# Shaping a Minibinder Against a Deazaflavin-Dependent Oxidoreductase

The surface covered by this binder combined exposed strands with neighboring loops and helices, and presented tryptophans, tyrosines and aliphatic side chains among its polar groups. It belonged to a nitroreductase family deazaflavin-dependent oxidoreductase from Actinomycetes. The binder, 67 residues long, met it with two helices and the loop between them.

Target sequence: MQVARAIATVNKYVTNRVQGLWAWLIPPWAVVHHTGRTSGRAFRTPIVGFRTPQGFAIPMLYGPESQWVKNLVAAGGGEIQRGGKRYEFTGPRVISSSDITAKGIAGVYTRSAATALVGTIGRAV

Starting binder sequence: LSKAELRRLVREFFKQQIEAAKARMEAALADPSIEMPYSNGGSPEESYQQEKALMEVDEKAILEALQ

All structures and outcomes here were predicted by computation, and none was measured. Each step altered the working design, meaning the best design up to that point, and was compared with it.

## 1. Gln17→Glu/Asp58→Ser

Given Gln17→Glu/Asp58→Ser, the binder was predicted to bind the target better. In the first helix, Gln17 had only grazed target Val14, whereas Glu17 lay against target Trp22. In the second, Ser58 preserved the aspartate's packing and hydrogen bonds with target Trp29 and Tyr109. Binder Phe13 and Phe14 also gained contact with target Trp22 and Trp29, respectively. A neutral hydroxyl may have been easier than a carboxylate to bury between aromatic rings, although this step isolated neither substitution. Both were carried forward.

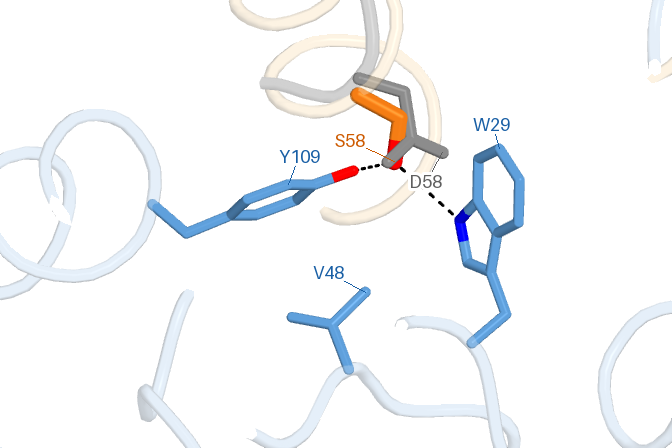
Asp58→Ser beside target Trp29, Val48 and Tyr109, with the old side chain gray, the new one orange and target residues blue. Each close-up shows one of several predicted models, with close polar atoms joined by dashes; the text counts only contacts that most of the models share.

## 2. Glu64→Arg

Here Glu64→Arg was examined, and predicted binding was essentially unaffected. Both side chains, near the end of the second helix, rested on target Val108. The arginine brought its positive charge close to target Arg111, a cost perhaps offset by a new hydrogen bond between binder Lys60 and target Ser112. Glu64 stayed.

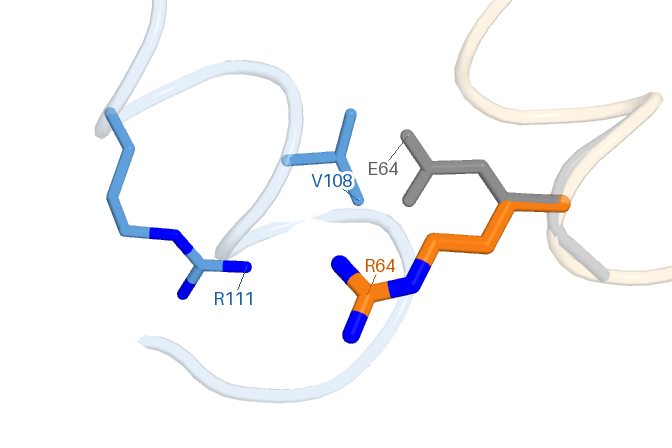
Glu64→Arg with target Val108 and Arg111.

## 3. Ser39→Gly/Asn40→Pro

Ser39→Gly/Asn40→Pro rendered the binder far less potent in the prediction. In the loop, Gly39 kept the backbone hydrogen bonds to target Arg44 and Thr45 but lost the serine's contact with target Phe43. Pro40 gave up the backbone hydrogen bond to target Trp68. Proline lacks an amide hydrogen and glycine loosens a chain, so either could have unsettled the loop. Neither was kept.

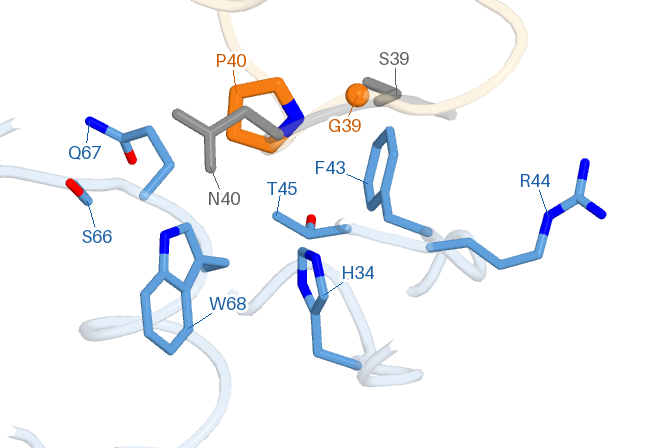
Ser39→Gly/Asn40→Pro near target Phe43, Arg44, Thr45 and Trp68.

## 4. Tyr38→Glu

With Tyr38→Glu, the binder was expected to bind far worse. This loop tyrosine had hydrogen-bonded to the backbone of target Gly20 and nestled against target Gly20, Val31, Arg44 and Pro46. Glutamate retained only the Pro46 contact. It probably could neither fill the ring's space nor reach as far as the hydroxyl, and Tyr38 remained.

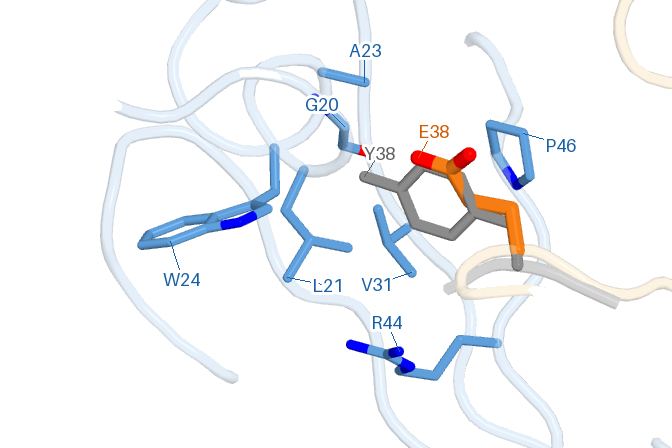
Tyr38→Glu among target Gly20, Val31, Arg44 and Pro46.

## 5. Glu46→Pro/Gln49→Ile

This step examined Glu46→Pro/Gln49→Ile, which diminished predicted binding. Both original residues, in the second helix, had leaned on target Tyr62, and neither replacement held a lasting contact. The backbone hydrogen bond between binder Asn40 and target Trp68 disappeared too. Proline may have distorted the helix, or the branched isoleucine may have fallen short of the ring. The pair was discarded.

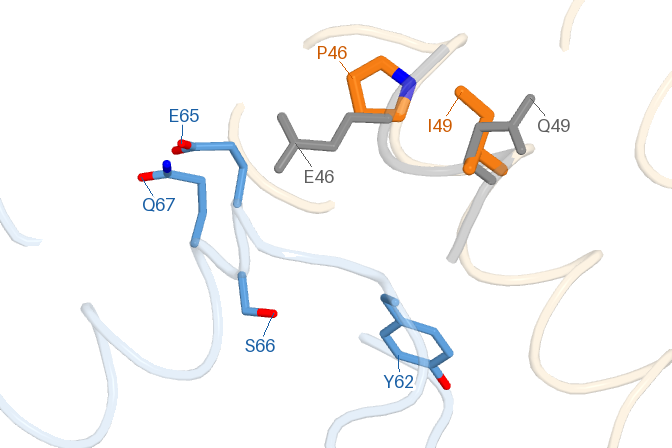
Glu46→Pro/Gln49→Ile with target Tyr62, Glu65, Ser66 and Gln67.

## 6. Val57→Phe

Val57→Phe made the modelled binding far weaker. Valine, in the second helix, had fitted among target Leu61, Tyr109 and Ser112. Phenylalanine lost the Tyr109 contact, and farther away binder Asn40, Gln49 and Gln50 also lost interactions. The ring was probably too bulky for the site and pushed neighboring surfaces apart. The working design kept Val57.

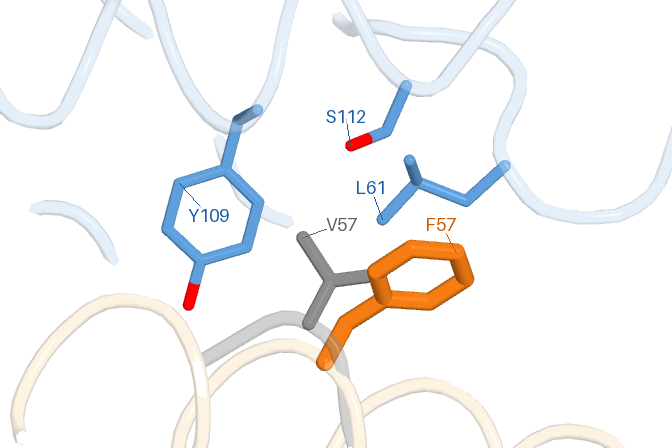
Val57→Phe beside target Leu61, Tyr109 and Ser112.

## 7. Gln16→Lys

When given Gln16→Lys, the binder was predicted to bind better. Glutamine and lysine alike only skimmed target Asn11 from the first helix, so the contacts did not explain the gain. Lys16 entered the working design.

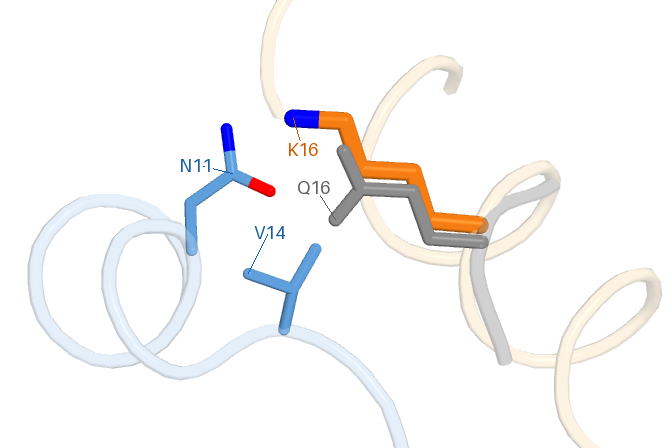
Gln16→Lys near target Asn11 and Val14.

## 8. Glu46→Arg/Leu54→Pro

Here Glu46→Arg/Leu54→Pro was examined, and computed binding was greatly diminished. The variant could not be placed reliably on the target. Binder Glu46 had been at the fringe of target Tyr62 and Gln67, whereas Leu54 had sat against target Trp29, Pro46, Ile47 and Val48. A mid-helix proline would likely remove that hydrophobic packing and disrupt the second helix, although the arginine may have contributed. Both were dropped.

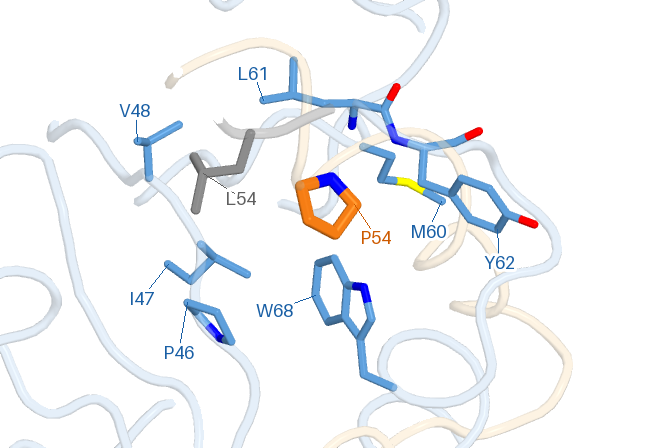
Leu54→Pro, overlaid on the earlier design's pose, with target Pro46, Ile47 and Val48.

## 9. Lys16→Gln/Glu51→Leu

Lys16→Gln/Glu51→Leu left the binder's predicted potency about the same. Gln16 lost the lysine's faint contact with target Asn11. In the second helix, Leu51 settled onto target Pro46, which the glutamate had hardly reached. In light of step 7, a benefit from leucine may have balanced the cost of removing lysine. The working design was unchanged.

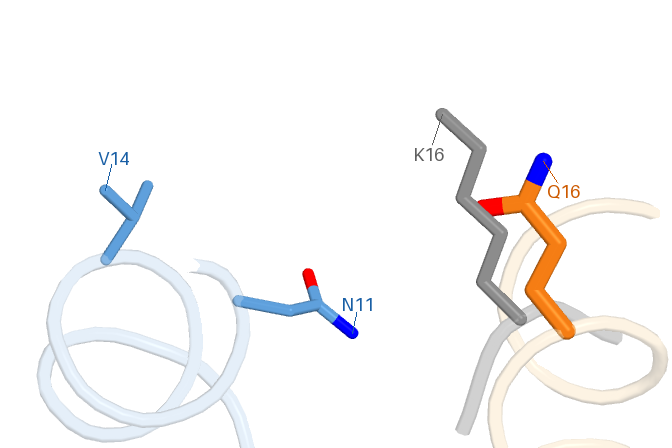
Lys16→Gln with target Asn11 and Val14.

## 10. Arg24→Thr/Ser58→Trp

Given Arg24→Thr/Ser58→Trp, the binder was expected to bind far worse, and no dependable bound arrangement emerged. Arg24, in the first helix, had made only glancing contact with target Gln19, while Ser58 had hydrogen-bonded to target Trp29 and Tyr109. Crowding of those rings by a large indole was a plausible cause, though the two substitutions were not separated. Neither was retained.

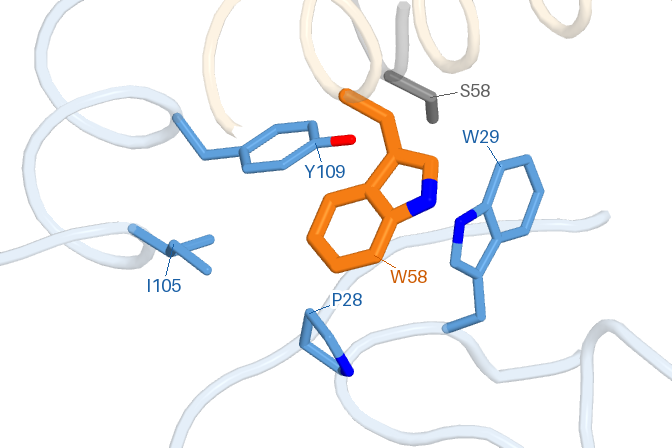
Ser58→Trp among target Pro28, Trp29, Ile105 and Tyr109.

## 11. Asn40→Thr

This step examined Asn40→Thr, which enhanced predicted binding. Threonine preserved the loop's backbone hydrogen bond to target Trp68 and added packing against that residue. Binder Glu46 also gained contacts with target Ser66 and Gln67, including a hydrogen bond to the latter's backbone. The compact, branched side chain may have steadied the loop while offering the tryptophan some nonpolar surface. Thr40 was carried forward.

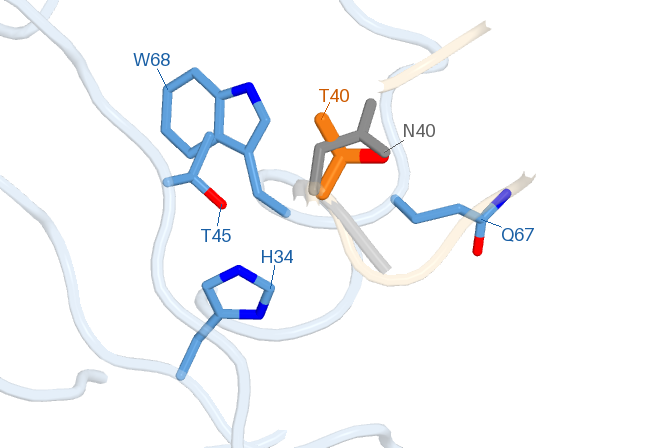
Asn40→Thr beside target His34, Thr45, Gln67 and Trp68.

## 12. Asp31→Asn

Asp31→Asn rendered the binder neither clearly more nor less potent in the model. Neither residue at this loop position engaged the target consistently, which probably explained why removing the charge mattered so little. Asp31 stayed.

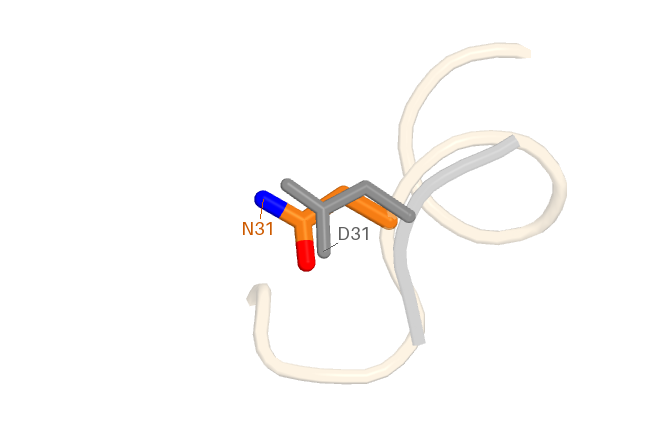
Asp31→Asn, with no target residue near enough to be drawn.

## 13. Glu51→Gln/Lys60→Tyr

With Glu51→Gln/Lys60→Tyr, the binder was predicted to bind better. Both positions lay in the second helix. Gln51 made fuller contact with target Pro46 than glutamate had, and Tyr60 took over the lysine's place against target Val108. Binder Arg24 also came to rest on target Gln19. Each substitution removed a charge beside a nonpolar target residue, so either or both may have helped. The pair joined the working design.

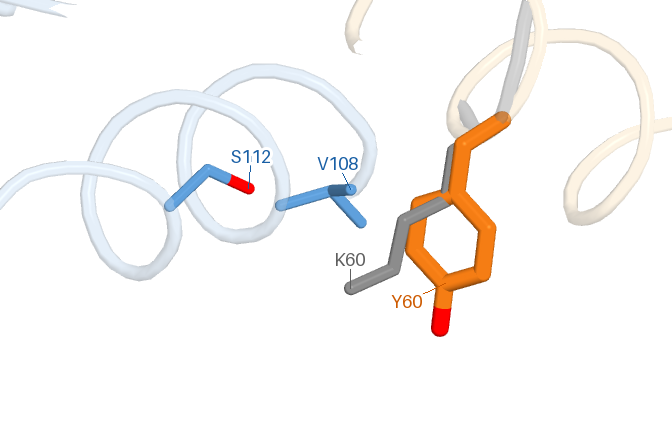
Lys60→Tyr with target Val108 and Ser112.

## 14. Ala53→Tyr

Here Ala53→Tyr was examined, and modelled binding fell sharply. The alanine, in the second helix, had been tucked against target Leu61 and Tyr62. Tyrosine kept only the Leu61 contact, and the binder shifted on the target. Despite new contacts for binder Val57 and Tyr60, Glu17 lost its hold on target Trp22 and Arg24 its packing against target Gln19. There was apparently too little room for a ring, and Ala53 was retained.

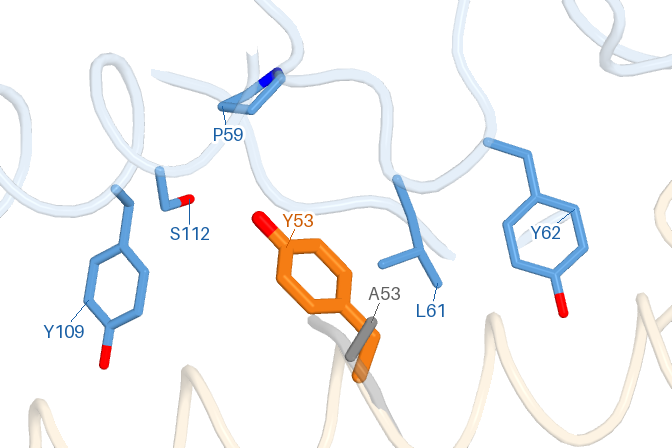
Ala53→Tyr near target Pro59, Leu61 and Tyr62.

## 15. Thr40→Leu

Thr40→Leu made the binder far less potent in the prediction. Threonine had provided both packing and a backbone hydrogen bond at target Trp68, but the leucine variant's placement was too uncertain for contacts to be read. Since asparagine had been tolerated and threonine preferred, this loop position seemed to suit a compact polar residue over a larger hydrophobic one. Thr40 remained.

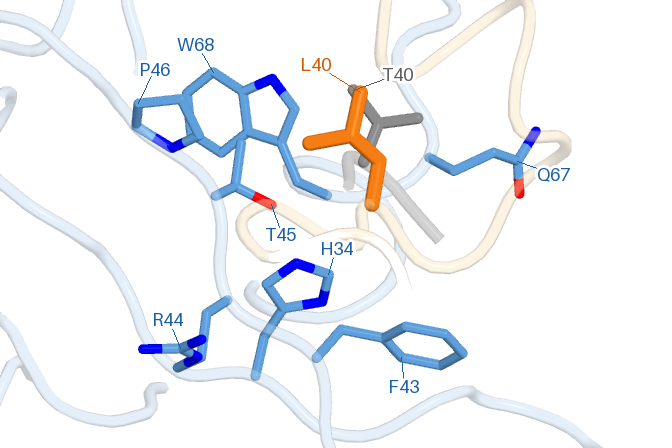
Thr40→Leu among target His34, Thr45, Gln67 and Trp68.

## 16. Glu17→Gln

Given Glu17→Gln, the binder was expected to bind much as before. Glutamate had hydrogen-bonded to target Trp22 and, through its backbone, to target Gln19. Glutamine lay against both and bonded instead to the backbone of target Gly20, while binder Arg24 lost its hydrogen bond to Gln19. This reversal suggested that Ser58 had supplied much of the gain in step 1, although the surrounding sequence had since changed. Glu17 was kept.

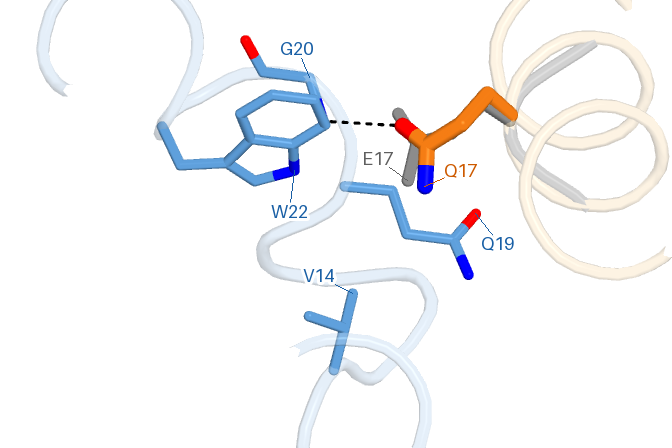
Glu17→Gln beside target Val14, Gln19, Gly20 and Trp22.

## The final design and what the target favored

The best design overall was the one reached in step 13. It carried Gln16→Lys/Gln17→Glu/Asn40→Thr/Glu51→Gln/Asp58→Ser/Lys60→Tyr and was predicted to bind far better than the starting binder, with a confidently modelled interface.

Final binder sequence: LSKAELRRLVREFFKKEIEAAKARMEAALADPSIEMPYSTGGSPEESYQQQKALMEVSEYAILEALQ

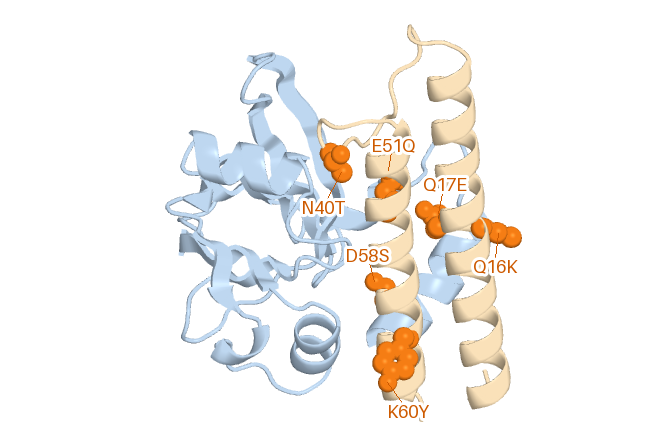
The whole final complex, with the target pale blue, the binder pale orange and the side chains that differ from the start as orange spheres.

In the binder's loop, the predictions favored tyrosine at position 38, bridging target Gly20 and Pro46, and a backbone at positions 39 and 40 able to hydrogen-bond with target Arg44, Thr45 and Trp68. Threonine was the best residue tried at position 40.

Along the second helix, they favored a close match in size: a small alanine at 53, aliphatic leucine and valine at 54 and 57, and probably a small neutral hydroxyl at 58 for target Trp29 and Tyr109. Uncharged Gln51 and Tyr60 were favored as a pair. In the first helix, Phe13 and Phe14 covered target Ile7, Trp22 and Trp29, and lysine was preferred at 16 for reasons that remained unclear. Binder positions 17, 31 and 64 tolerated the charge changes tried.

The predictions argued against replacing the ring at binder position 38 with a carboxylate, and against bulky side chains at 40, 53, 57 and probably 58. Every variant that introduced proline into the contacting loop or second helix also fared worse, though each carried another substitution. Overall, they favored side chains that fitted the available space and left the loop's backbone hydrogen bonds intact.